User: A phenylalanine on one strand of the bacterial N-acetyltransferase GCN5 sits at the heart of this site, and a minibinder is modelled against it.

The target sequence is MRGEPGTILGFIKMGPVDFDLPPDQPTDDAVELHQLYVAEAAKGTGVAAALMDWGIAWARARASILYLSVFVDNDRAQAFYRRYGFVDVGRNAFRVGNHIDEDRFFRLDL

The starting binder is GFVIVLINANTGLTVLPFDDPEIDPDAVVRALRAVIRAAARGEPPPEPARRELERAFRRSGARPDPDAEATLIEPAR

How do they fit together?

Model: That phenylalanine is target F11. The binder's first strand pairs with the target strand carrying it, through backbone hydrogen bonds to target L9, G10, I12 and M14. The binder's first helix covers F11, while its first two strands meet target W54 on a nearby helix. All structures and outcomes here are computed, with no affinity measurements behind them. Each mutant carries substitutions in the binder and is compared with the parent, the best design so far.

User: What does I4L/V15L do? In the binder's strands, I4 touches target F11 and K13, and V15 touches target W54.

Model: It ranks worse, and the parent stays. The mutant cannot be placed reliably, so its contacts are unknown. Both substitutions remove beta-branched residues, which generally favor strands, but either could be responsible.

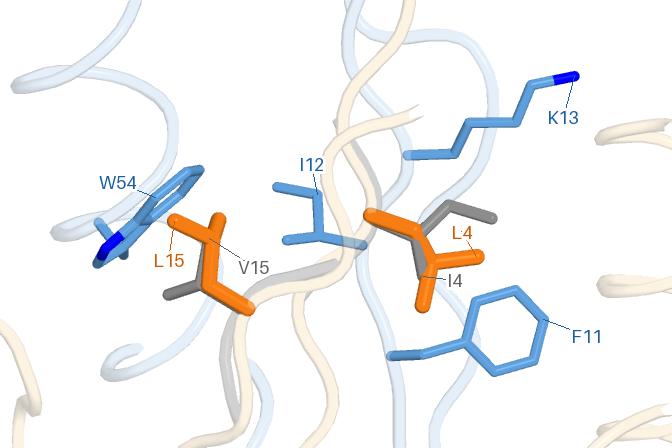
I4L/V15L near target F11, I12, K13 and W54, with old side chains gray, new ones orange and target residues blue. Only one of the repeated predictions is pictured each time, with dashes for its possible hydrogen bonds; the text goes by what most predictions agree on, which may be fewer bonds.

User: What about G1I/I73M? Both are loop positions: G1 grazes target M14, G15, P16 and W58, and I73 grazes target T45.

Model: The ranking hardly moves, so neither is kept. The binder shifts, I1 makes the same faint contacts, and M73 finds no lasting partner. These positions seem peripheral.

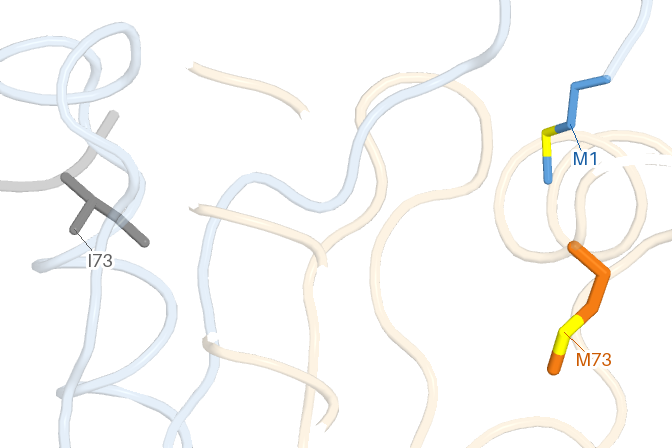
I73M and target M1, with the old binder overlaid on the new pose.

User: R37, in the first helix, only brushes target Y37. How does R37E fare?

Model: Predicted affinity is higher, and this becomes the parent. Binder E37 hydrogen-bonds to target Y37, and as the binder resettles, its A9 gains side-chain contact with target T7. A carboxylate is a good acceptor for a tyrosine hydroxyl, which plausibly explains the gain.

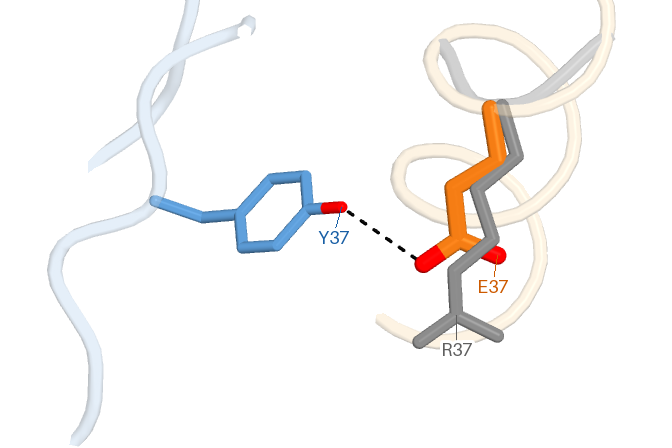
R37E beside target Y37.

User: In the same helix, V35 now lightly touches target I8, and A39 rests against target G6. What happens with V35T/A39V?

Model: The mutant is level with the parent and is not kept. T35 still skims target I8, while V39 has no consistent contact. The contact with target G6 appears dispensable.

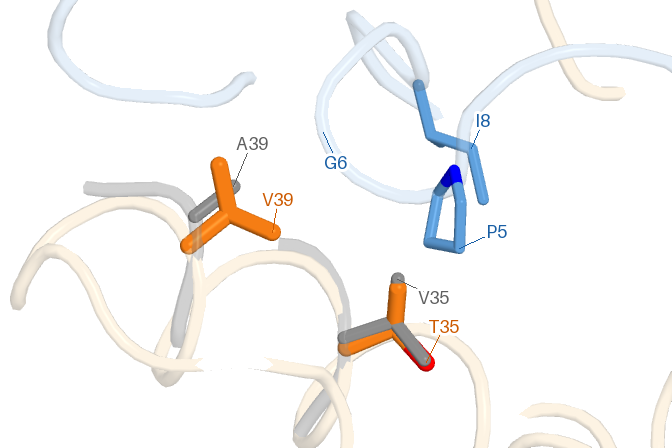
V35T/A39V near target P5, G6 and I8.

User: And F2M/L32F? F2, just before the first strand, lies against target K13, G15, P16 and H34, while helix residue L32 meets target I8 and F11.

Model: This is a far poorer predicted binder, with no trustworthy placement, and it is dropped. Methionine may fit less well than a flat ring, or phenylalanine may crowd target F11. The pair leaves that open.

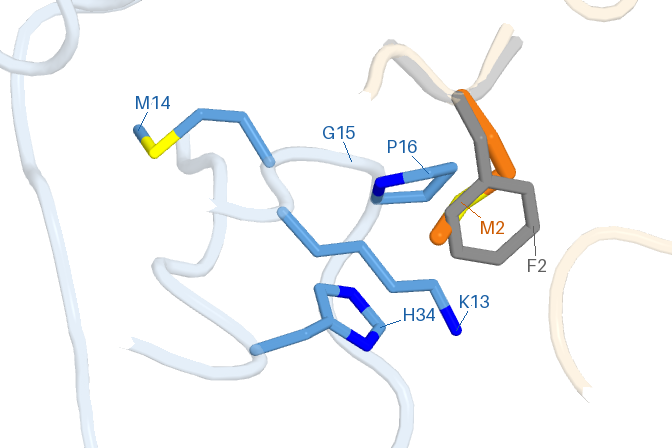
F2M with target K13, M14, G15, P16 and H34.

User: V3L/L32E also replaces L32, the neighbor of target I8 and F11. V3 bonds to the backbone of target M14 and nestles among M14, W54 and W58. What is the result?

Model: It ranks far worse, again without a dependable model of the complex, so the parent stands. Burying a charge against hydrophobic residues would be costly, and leucine may also disturb the strand. Both mutants lacking L32 suffer badly, though neither isolates it.

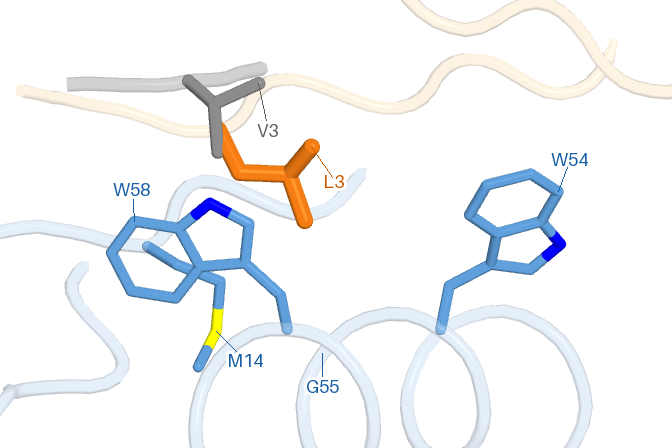
V3L with target M14, W54, G55 and W58.

User: How about G1Y/V35F? G1 skims target M14, G15, P16 and W58, and V35 skims target I8.

Model: Predicted affinity is lower, and both are discarded. F35 makes fuller contact with target I8, while Y1 remains as loosely engaged as the glycine. The contacts do not explain the decline.

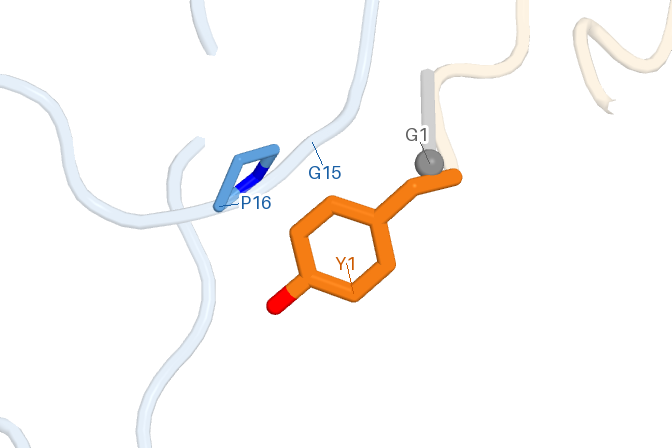
G1Y near target G15 and P16.

User: Helix residue V29 touches target F11 and Q35, and I73 now has no regular partner. What does V29L/I73Y give?

Model: A much poorer predicted binder, which is set aside. L29 touches target F11 and K13 but not Q35, Y73 reaches target A50, and binder I4 loses target F11. Disturbed packing around F11 may be the cause, though both substitutions remain suspects.

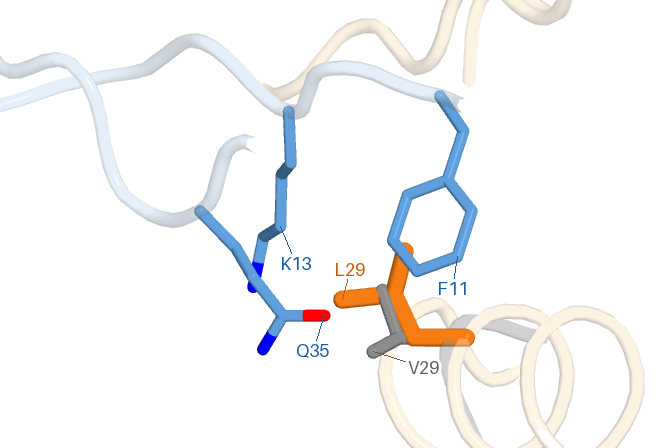
V29L among target F11, K13 and Q35.

User: What of F2Y/R33I? F2 lies against target K13, G15, P16 and H34, and helix residue R33 against target F11 and Y37.

Model: The mutant ranks better, and both substitutions carry forward. Each new residue keeps the same partners. Tyrosine preserves the ring, and isoleucine may offer the target's aromatic residues a better hydrophobic surface than arginine, but the credit cannot be divided.

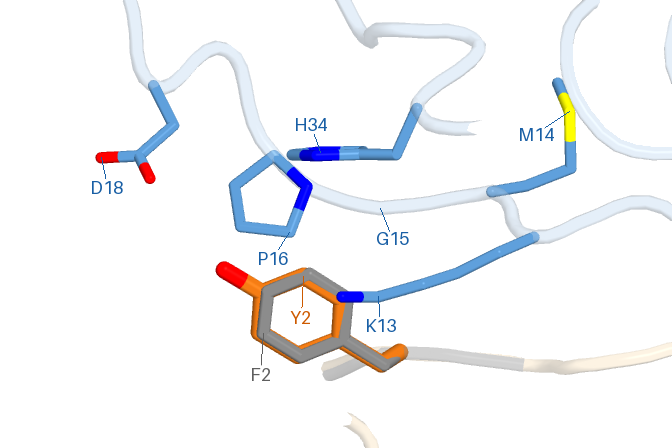
F2Y with target K13, M14, G15, P16, D18 and H34.

User: In the first strand, V5 bonds to the backbone of target I12 and touches target W54. What does V5A do?

Model: It raises predicted affinity and gives a new parent. A5 retains both interactions while the binder adjusts its position. The contacts offer no direct explanation, but a smaller side chain may let the strand settle more comfortably beside W54.

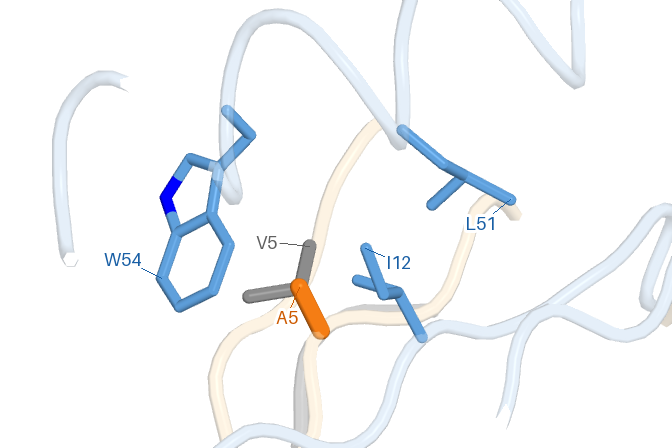
V5A near target I12, L51 and W54.

User: T71, in the third helix, has no persistent contact with the target. Does T71L matter?

Model: The ranking is essentially unchanged, and T71 stays. Although the binder moves, L71 also finds no partner, so the added hydrophobic surface presumably goes unused.

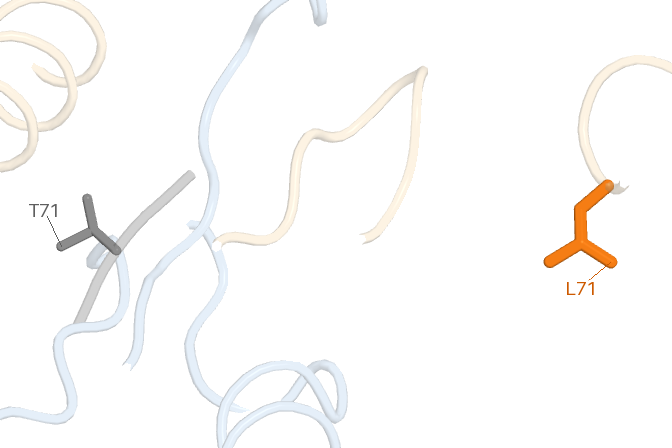
T71L, with the old binder overlaid on the new pose and no target residue near enough to draw.

User: And I73Y alone, where the isoleucine has no regular target partner?

Model: Predicted affinity is about the same, so it is not adopted. The binder shifts, and Y73 makes no lasting contact. This points toward V29L as the trouble in V29L/I73Y, although the parent has since changed and the tyrosine sits differently here.

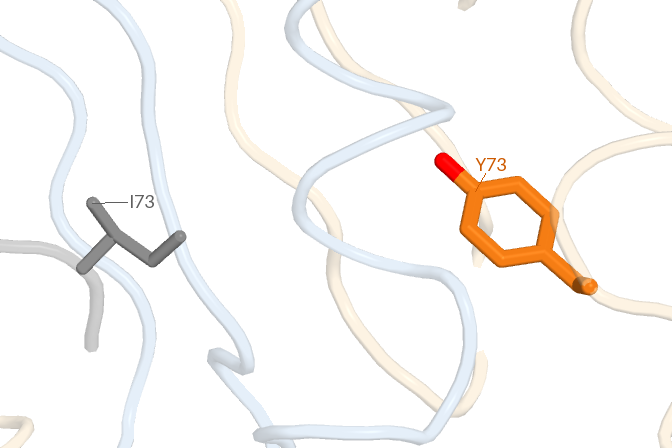
I73Y, with the old binder superposed on the new pose and no target residue within drawing range.

User: What about V29E/R77L? V29 touches target F11 and Q35, while the terminal R77 has no stable contact.

Model: It is a better predicted binder and takes over as parent. With some repositioning, E29 lies against target F11, forms a salt bridge with target K13 and hydrogen-bonds to target Q35. L77 stays unengaged. Glutamate is the likelier contributor, offering methylene groups to the ring and a charged tip to its polar neighbors, but it is not tested alone.

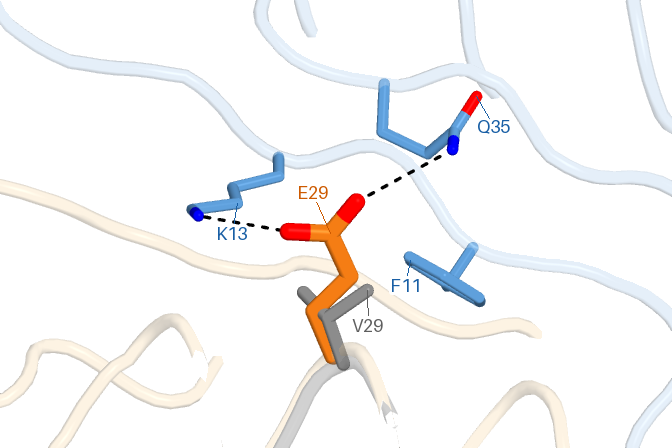
V29E among target F11, K13 and Q35.

User: How does V3F/A5Y fare? In the first strand, V3 touches target M14, W54 and W58, and A5 touches target W54.

Model: It ranks worse and is not retained. The backbone bonds survive, and Y5 meets target I12, W54 and W58, but F3 keeps side-chain contact only with W58. Binder V15 loses target W54 as binder A68 gains it. The rings probably overfill this space, consistent with the benefit of V5A, though their separate effects are unknown.

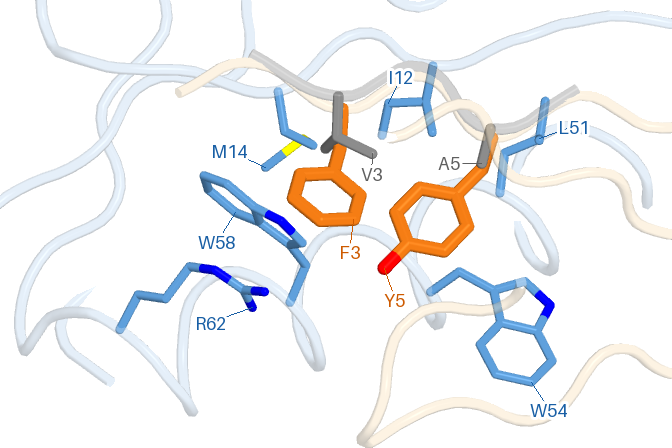
V3F/A5Y with target I12, M14, L51, W54, W58 and R62.

User: Strand residue L6 touches target F11, and T71 remains unengaged. What does L6V/T71F bring?

Model: No appreciable change in rank, so the parent remains. V6 touches target I8 as well as F11, and F71 reaches target A50. These added contacts may be worth little, or the substitutions may offset each other.

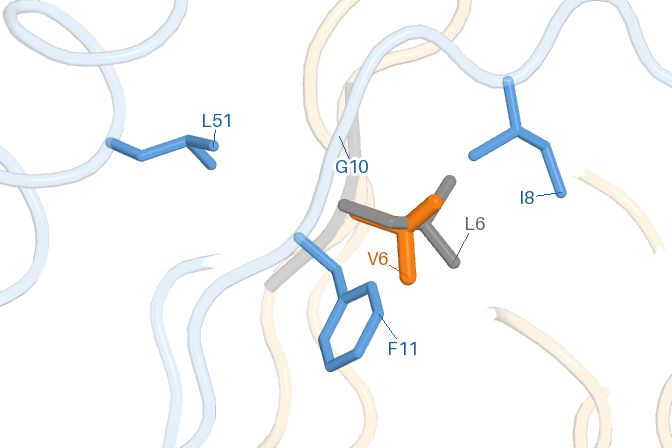
L6V near target I8, G10, F11 and L51.

User: E29 lies against target F11, with a salt bridge to target K13 and a hydrogen bond to target Q35. What happens with E29D?

Model: Predicted affinity is lower, and glutamate stays. D29 keeps F11 and the salt bridge but loses Q35, probably because it is a methylene shorter. Charge alone is apparently not enough. L29 also misses target Q35, whereas valine and glutamate both touch it.

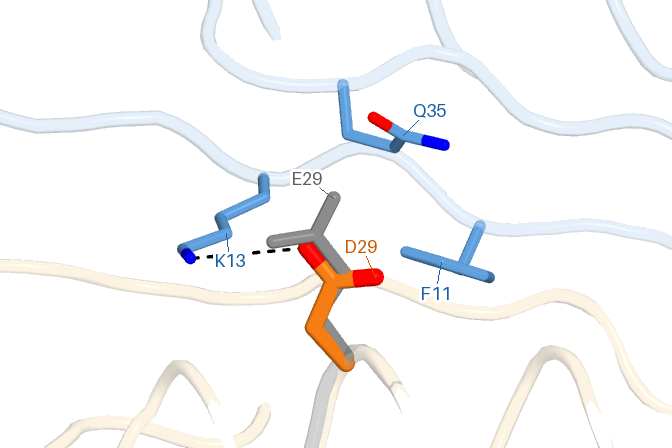
E29D among target F11, K13 and Q35.

User: And V35Y, where the valine just brushes target I8?

Model: It ranks on a par with the parent and is not kept. Y35 lies against target P5 and I8 and hydrogen-bonds to the backbone of target G6. Binder N8 also gains a bond to the backbone of target P5, and binder A9 touches target T7. Ordering this target loop might cost what the contacts provide, but the contacts themselves do not explain the tie.

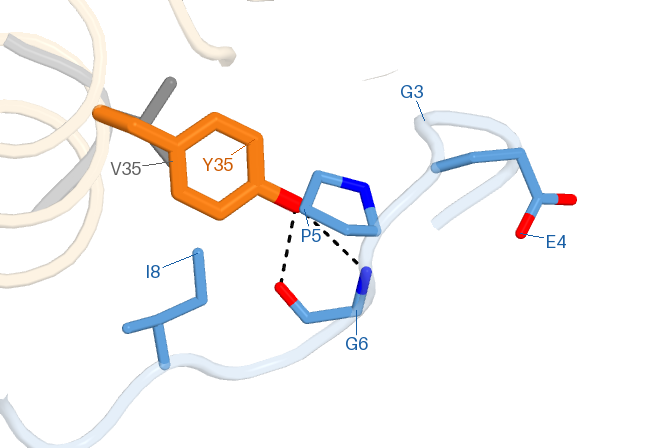
V35Y near target G3, E4, P5, G6 and I8.

User: Which design is best overall?

Model: The one carrying F2Y/V5A/V29E/R33I/R37E/R77L. It ranks far better than the start, and its interface is predicted with confidence.

Its sequence is GYVIALINANTGLTVLPFDDPEIDPDAVERALIAVIEAAARGEPPPEPARRELERAFRRSGARPDPDAEATLIEPAL

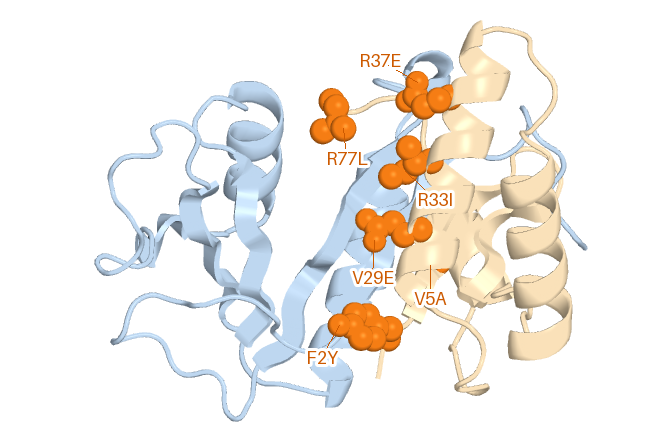
The whole final complex, with the target pale blue, the binder pale orange and side chains that differ from the start as orange spheres.

User: What does this target want from a binder?

Model: The predictions favor a strand that pairs with the target's backbone through binder V3, A5 and I7. Side chains facing target W54 do best when compact: valine at 3 and 15, and especially alanine at 5. An aromatic ring at binder position 2 lies against target K13, G15, P16 and H34.

Around target F11, they favor hydrophobic cover from binder I4, L6, L32, I33 and I36. At the polar rim, binder D26 and E29 pair with target K13, E29 also reaches target Q35, and binder E37 bonds to target Y37.

The predictions argue against aspartate, and probably leucine, at binder position 29. On the weaker evidence of paired substitutions, they also discourage bulky rings at 3 and 5, leucines at 4 and 15, and replacing L32. Larger side chains at 35, 71 and 73 bring no predicted gain, even where they add contacts.